The target is nucleoid-associated protein A2Y78_01100 from Acidobacteriota.

Target sequence: MNVAKLLQQAQQAQTQMQKALGELEVEGSAGGGLVRVRLNGLKDLKGVVIDAKALAGEEATLVEDLVVAAWQEASRLLEERSRELLARMGLPAGMSGLF

Starting nanobody, numbered sequentially along the chain: QVQLVESGGGLVQAGGSLRLSCAVSGRTSNILVLGWFRQAPGKEREFVATIVWRNGYTLYADSVKGRFTISRDTAKNMVFLQMNSLKIEDTALYYCAVEERPRRRGGVYVYGFQYWGQGTQVTVSS

Folding the sequences together gives this model.
Amino acid sequence: MNVAKLLQQAQQAQTQMQKALGELEVEGSAGGGLVRVRLNGLKDLKGVVIDAKALAGEEATLVEDLVVAAWQEASRLLEERSRELLARMGLPAGMSGLF
Amino acid sequence: QVQLVESGGGLVQAGGSLRLSCAVSGRTSNILVLGWFRQAPGKEREFVATIVWRNGYTLYADSVKGRFTISRDTAKNMVFLQMNSLKIEDTALYYCAVEERPRRRGGVYVYGFQYWGQGTQVTVSS
Repeated sequence: MNVAKLLQQAQQAQTQMQKALGELEVEGSAGGGLVRVRLNGLKDLKGVVIDAKALAGEEATLVEDLVVAAWQEASRLLEERSRELLARMGLPAGMSGLF
Repeated sequence: QVQLVESGGGLVQAGGSLRLSCAVSGRTSNILVLGWFRQAPGKEREFVATIVWRNGYTLYADSVKGRFTISRDTAKNMVFLQMNSLKIEDTALYYCAVEERPRRRGGVYVYGFQYWGQGTQVTVSS
């Protein structure tokens, strides 16, 4: 197998992985759903939803802490779902950590 | 530390009603939300309803909206779940749970429902 063919196969695998991860979305939440954060498999932030009525009168630091907590939950779910997705595609489970 | 004790479960016919209670004790000063969750045999635990401790704002799972009502009595440190129009699919072990305000610990936030009761069984028969 020549070097050019190995490079082509690696590029095709990377493209397939990036496409699949880009289509994978997760949502993390904190405060029982008061703040929700959506990420995709490429770690793009797709949205943040804050329940303003439920958090009325609270300090900004609580809202900030809830956003960070929801992001941490979304990131944990993403690691889990990305690993499962890559395994289904026949890709090494460790490749999810490259993104 | 927070302790939770559920009560009020039982056997009820479809279309009937039950009221679950949750007694909350211990350090309550950092409580953000209290919630009800349920787990049917062979299924993952699922969210039912939450109430914000400070202001009483409520959230419900779509499957129980209009049938279940969560409420609280802050003077007695009690949370309730009024369940009306019960269906066979509502059969589950129901848990009361508490989420405290998020706190930092070594650069990582501690979050989520940290304290759980032992649960109370609700069985809905045809």

All structures and binding effects here are computational predictions, with no experimental measurements behind them.

The first candidate carries R54K in CDR2, where the binder's Arg54 lies against target Glu58 and forms a salt bridge with it. In silico, the variant's affinity is on par with that of the parent sequence, the best design so far, and arginine stays. Lys54 only grazes Glu58, which suggests that this salt bridge contributes little.

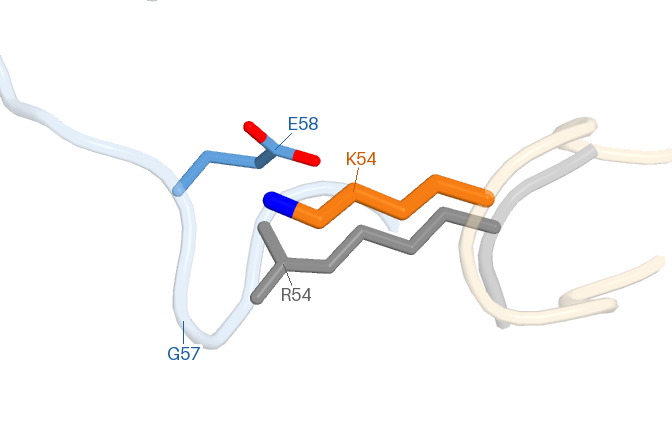
R54K beside target Gly57 and Glu58, with the old side chain in gray, the new one in orange and target residues in blue. Here and below, any dashes link polar atoms that lie close in one sampled model; the text follows the consensus of the predictions, so the two can differ.

Y111A trims a CDR3 tyrosine that rests on the target's helical residues Ala69, Gln72 and Glu73. The variant shows better predicted binding and becomes the parent sequence. Ala111 makes only faint contact with target Ala30 and Ala69, so the contacts alone do not explain the gain. A small side chain may let the loop settle more comfortably.

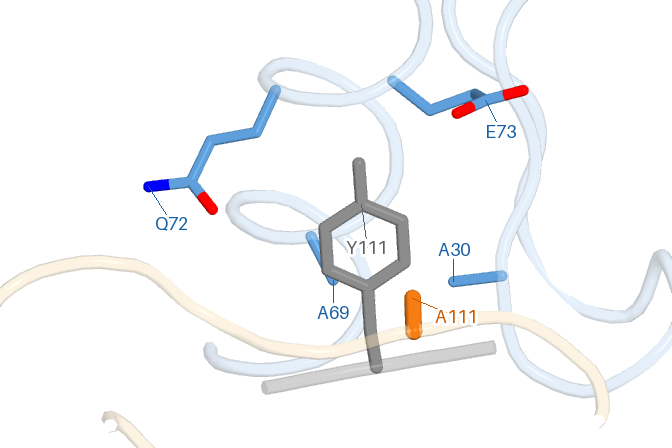
Y111A with target Ala30, Ala69, Gln72 and Glu73.

G107R puts a long, charged side chain on a CDR3 glycine that just brushes target Gln72. Against the target, this form is predicted to perform on a par with the parent sequence, and it is not kept. Arg107 hydrogen-bonds to Gln72 through its backbone, so the added side chain seems to find no partner.

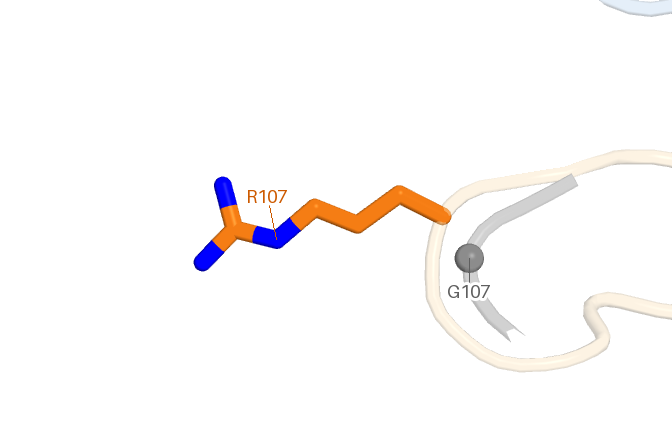
G107R, with no target residue near enough to be drawn.

In CDR1, L32W replaces a leucine that sits against target Leu66. With L32W, the modelled complex seems more loosely bound, and leucine stays. Trp32 reaches target Gly31, Leu34, Leu55 and Leu66, and CDR2 gains some contacts. However, binder Val52 leaves target Leu34, and binder Glu99 loses its packing against target Gly31 and its hydrogen bond to target Gly32. The large ring probably wedges its neighbours out of place.

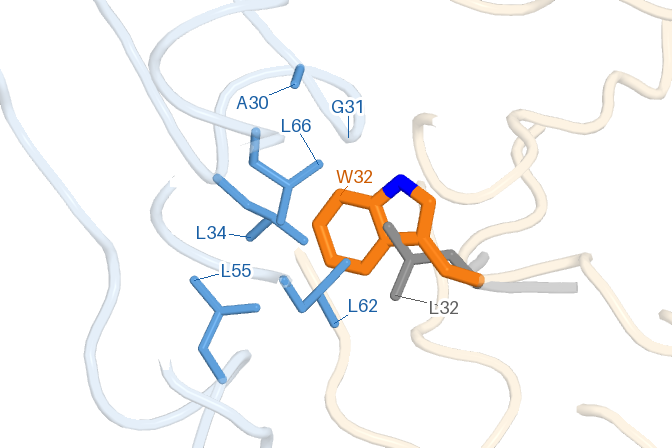
L32W among target Ala30, Gly31, Leu34, Leu55, Leu62 and Leu66.

V108L lengthens a CDR3 valine in marginal contact with target Gln72. The variant's computed affinity is level with that of the parent sequence, which is retained. Leu108 engages Gln72 no more than valine does, consistent with a position at the rim of the interface.

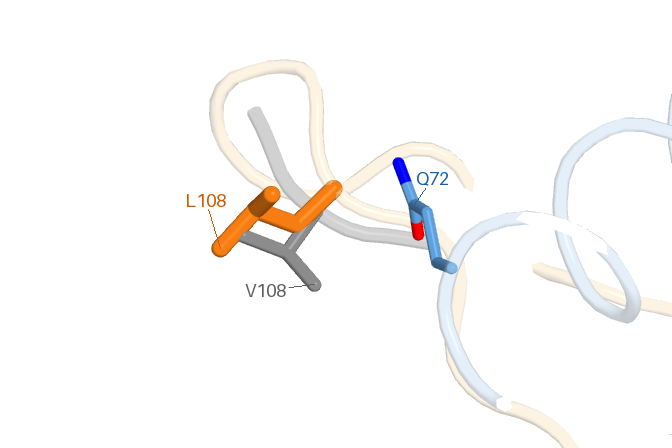
V108L beside target Gln72.

G107S introduces a small polar side chain at the binder glycine that skims target Gln72. The variant shows essentially unchanged predicted binding, so glycine remains. Ser107 makes the same backbone hydrogen bond to Gln72 as arginine does. Apparently neither that bond nor the side chain matters much here.

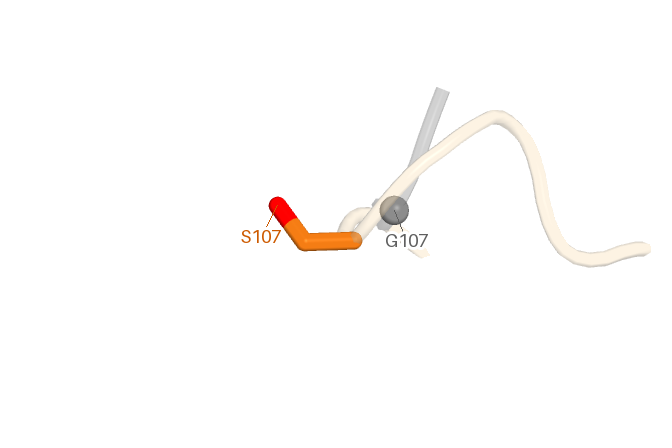
G107S, with no target residue within drawing distance.

Y109L changes a CDR3 tyrosine that lies along target Asp65, Val68, Ala69 and Gln72, hydrogen-bonding to Asp65 through its side chain and to Gln72 through its backbone. Against the target, the Y109L form is predicted to outperform the parent sequence, and the mutation is carried forward with Y111A.

Leu109 gives up the hydrogen bond to Asp65 but still covers Asp65, Val68 and Ala69 and keeps the backbone bond. Elsewhere, binder Arg104 gains a salt bridge to target Asp65, and binder Leu59 meets target Gly33. A compact aliphatic group probably suits the nonpolar patch on this helix, and it may leave the aspartate freer to pair with arginine.

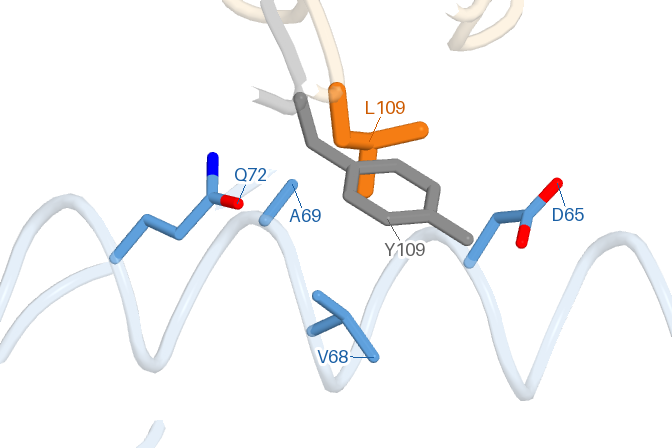
Y109L with target Asp65, Val68, Ala69 and Gln72.

The next candidate combines L32E, L109M, A111F and F113G. In the parent sequence, Leu32 contacts target Leu66, Leu109 covers the helical patch, Ala111 grazes target Ala69, and Phe113 rests on target Gly32. With these mutations, the complex is predicted to be far more loosely bound, and the set is dropped. No reliable binding geometry emerges. Placing a charge beside a leucine and removing an aromatic ring are both plausible costs, but neither is tested alone.

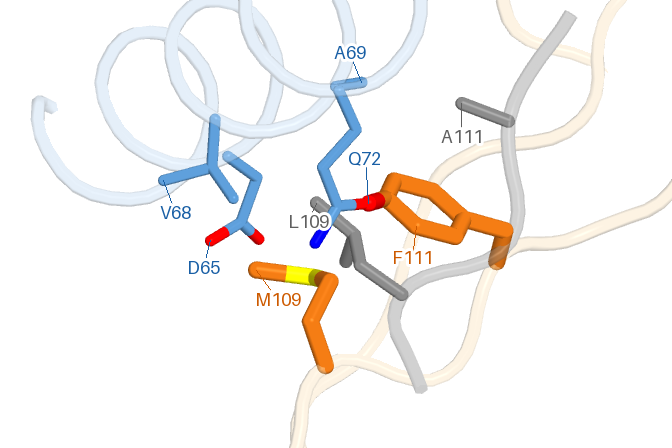
L109M and A111F with target Asp65, Val68, Ala69 and Gln72.

N55P, Y57W, E99Q and L109I come together. In CDR2, Asn55 hydrogen-bonds to the backbone of target Ala54, and Tyr57 lies over target Asp51, Lys53 and Ala54. In CDR3, Glu99 bonds to the backbone of target Gly31 and Gly32, while Leu109 sits on the helix. In silico, affinity falls far below that of the parent sequence, which stands. The variant cannot be placed on the target with confidence, so its contacts are unknown. Proline lacks asparagine's amide and restricts the backbone, though any of the mutations could contribute.

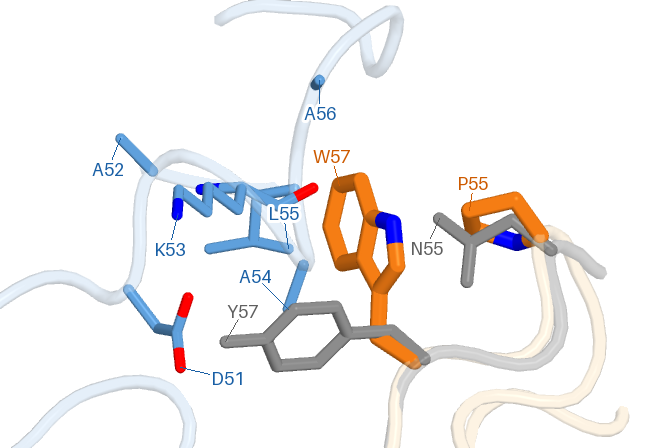
Y57W and N55P, laid onto the parent's pose, with target Asp51, Ala52, Lys53, Ala54, Leu55 and Ala56.

Y57S removes the CDR2 ring that covers target Asp51, Lys53 and Ala54. The variant shows about the same predicted binding, and tyrosine stays. Of those partners, Ser57 keeps only Ala54, while binder Leu32 gains target Leu34 and binder Leu59 loses target Gly33. The ring's contact with the charged residues of this loop appears dispensable.

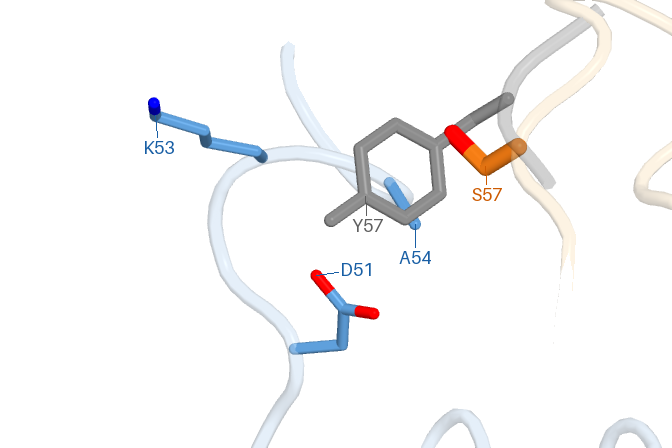
Y57S beside target Asp51, Lys53 and Ala54.

L32Y substitutes tyrosine for the CDR1 leucine next to target Leu66. Against the target, this form is expected to perform worse than the parent sequence and is set aside. Tyr32 contacts target Gly31, Leu62 and Leu66, but binder Val52 parts from target Leu34 and binder Arg101 from target Leu62. As with tryptophan, the ring seems to gain its contacts at its neighbours' expense.

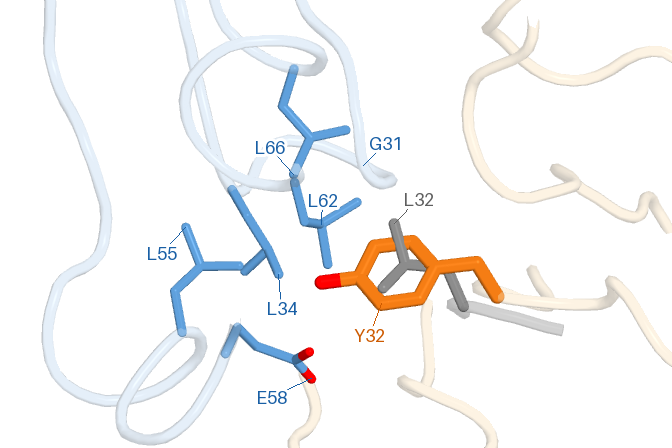
L32Y among target Gly31, Leu34, Leu55, Glu58, Leu62 and Leu66.

R101Y, L109Y, V110T and A111Y all fall in CDR3. Binder Arg101 forms a salt bridge with target Glu58 and leans on target Leu62, Leu109 covers the helical patch, Val110 has no steady partner, and Ala111 brushes target Ala69. With this combination, the modelled complex seems more loosely bound, and the parent sequence is kept.

Tyr101 retains Leu62 without the salt bridge, Thr110 grazes Ala69, and binder Arg104 loses its salt bridge to target Asp65. The restored Tyr109 and Tyr111 recover their earlier contacts, and Tyr111 adds a hydrogen bond to target Arg76. Undoing two favorable mutations may account for the decline, as may the lost charge pairs.

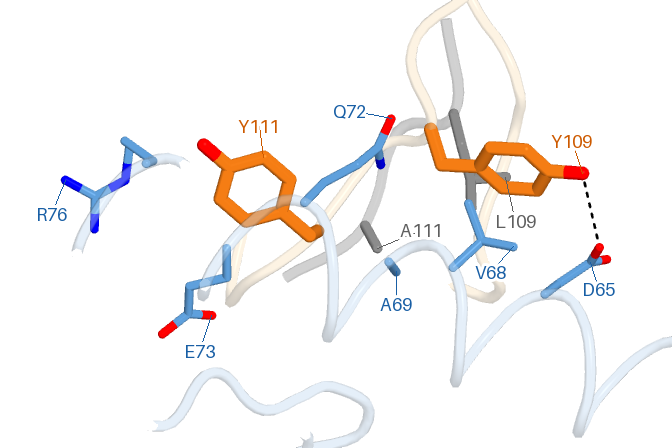
L109Y and A111Y with target Asp65, Val68, Ala69, Gln72, Glu73 and Arg76.

Another candidate joins L34M in the binder's CDR1 with R103K, L109Y and V110W in CDR3. Of the residues replaced, only Leu109 steadily touches the target, along its helix. The variant shows poorer predicted binding and is not kept. Tyr109 again hydrogen-bonds to target Asp65, and the other new side chains find no lasting partner. Binder Ala111 gains target Ala30, while binder Leu59 loses target Gly33. Tyr109 is the likeliest cause given the earlier Y109L result, although indirect effects of the others cannot be excluded.

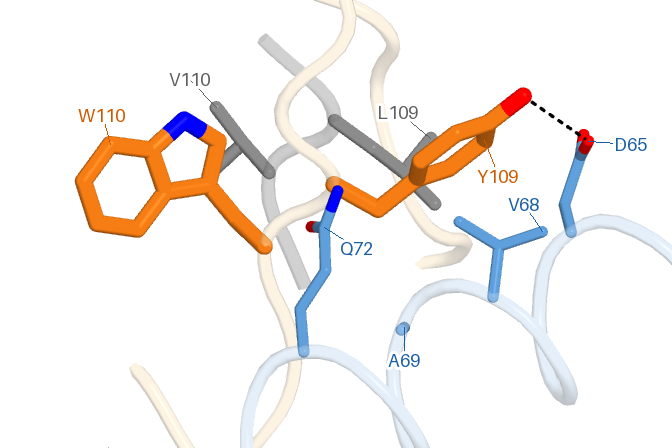
L109Y and V110W with target Asp65, Val68, Ala69 and Gln72.

E99S shortens the CDR3 glutamate that lies against target Gly31 and hydrogen-bonds to the backbone there and at Gly32. Computed affinity declines relative to the parent sequence, so glutamate stays. Ser99 hardly reaches either glycine. Binder Leu32 and Val33 gain target Leu34 and binder Val52 gains target Ala54, while binder Leu59 loses target Gly33. Serine is probably too short to hold this loop, whose glycines offer only backbone to grip.

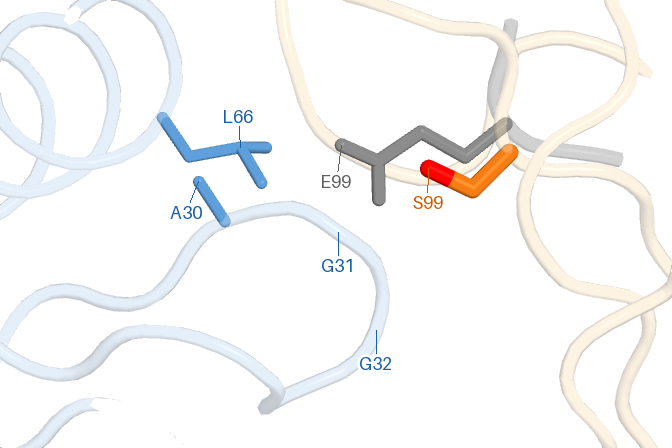
E99S with target Ala30, Gly31, Gly32 and Leu66.

R54T, L59T, E99Y and V108T span CDR2 and CDR3. In the parent sequence, Arg54 now only grazes target Glu58, Leu59 touches target Gly33, Glu99 bonds to the glycine loop, and Val108 has no steady contact. Against the target, this form is predicted to perform better, and it becomes the parent sequence.

Thr54 hydrogen-bonds to Glu58, and Tyr99 lies against target Gly31 and Leu66 without glutamate's hydrogen bonds. Thr59 and Thr108 lightly touch target Asp51 and Gln72, respectively. In CDR1, Leu32 shifts from target Leu66 to Leu34 and Leu62, and Val33 from target Gly31 to Leu34, which binder Val52 releases. A ring bridging loop and helix could explain the gain, as could the new hydrogen bond, but no mutation is isolated.

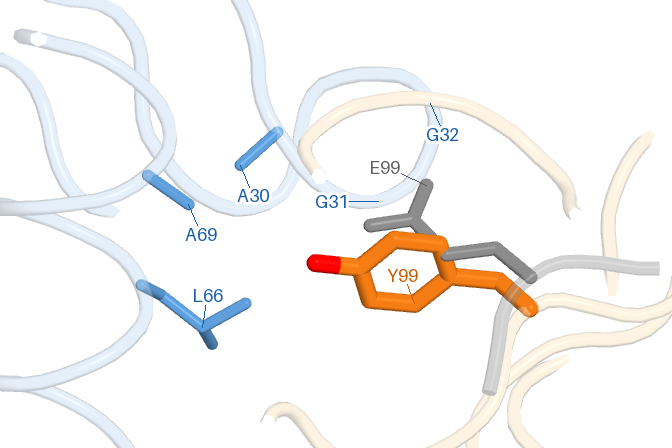
E99Y with target Ala30, Gly31, Gly32, Leu66 and Ala69.

T54S, Y99Q, A111V and F113Y are combined next. Binder Thr54 bonds to target Glu58, and Tyr99 spans target Gly31 and Leu66. Binder Ala111 now nestles against target Ala30 and Glu73 with a backbone-to-backbone hydrogen bond to Gly31, and Phe113 covers target Gly31 and Gly32. With these mutations, the modelled complex seems far more loosely bound, and none is carried forward.

Ser54 keeps its hydrogen bond, and Gln99 bonds to the glycine backbone but misses Leu66. Val111 contacts target Ala69 in place of alanine's partners, Tyr113 only skims Gly32, and CDR1 loses target Leu34. The close fit around the glycine loop seems disrupted, though the blame cannot be assigned to one mutation.

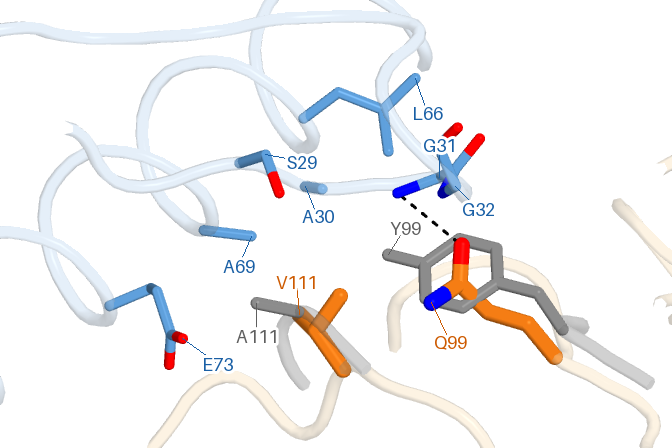
A111V and Y99Q with target Ser29, Ala30, Gly31, Gly32, Leu66, Ala69 and Glu73.

The best design overall carries R54T, L59T, E99Y, V108T, Y109L and Y111A. It is predicted to bind far better than the starting nanobody, with moderate confidence in the modelled interface.

Final sequence: QVQLVESGGGLVQAGGSLRLSCAVSGRTSNILVLGWFRQAPGKEREFVATIVWTNGYTTYADSVKGRFTISRDTAKNMVFLQMNSLKIEDTALYYCAVYERPRRRGGTLVAGFQYWGQGTQVTVSS

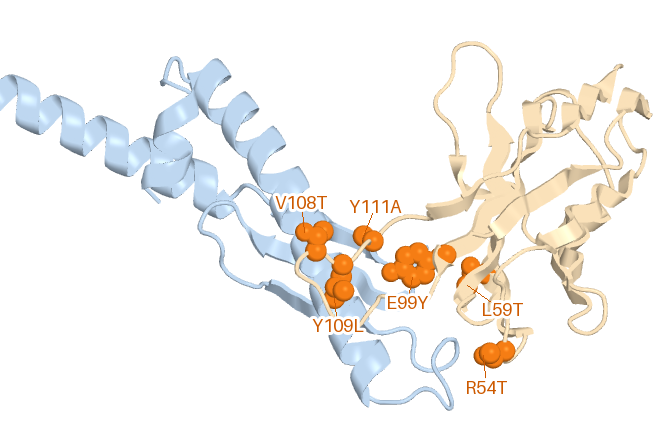
The whole final complex, with the target in pale blue, the binder in pale orange and side chains that differ from the start as orange spheres.

The predictions favor a binder whose CDR3 fits closely against the target's Gly31–Gly32 loop and the nearby helix. The clearest preferences are leucine at binder position 109, over target Val68 and Ala69, and a small alanine at 111. Position 32 favors leucine over large aromatics, and position 99 appears to need enough length to reach the glycine loop. Tyrosine at 99 and a hydrogen-bonding threonine at 54 are supported only as part of a group. Binder Asn55 bonds to the backbone of target Ala54, Arg101 pairs with target Glu58, and Phe113 covers the glycines, so all seem worth keeping, though none is tested alone. The single mutations at 54, 57, 107 and 108 make little difference. The predictions disfavor bulky rings at 32, tyrosine at 109 or 111, and serine at 99, even where these bring extra contacts.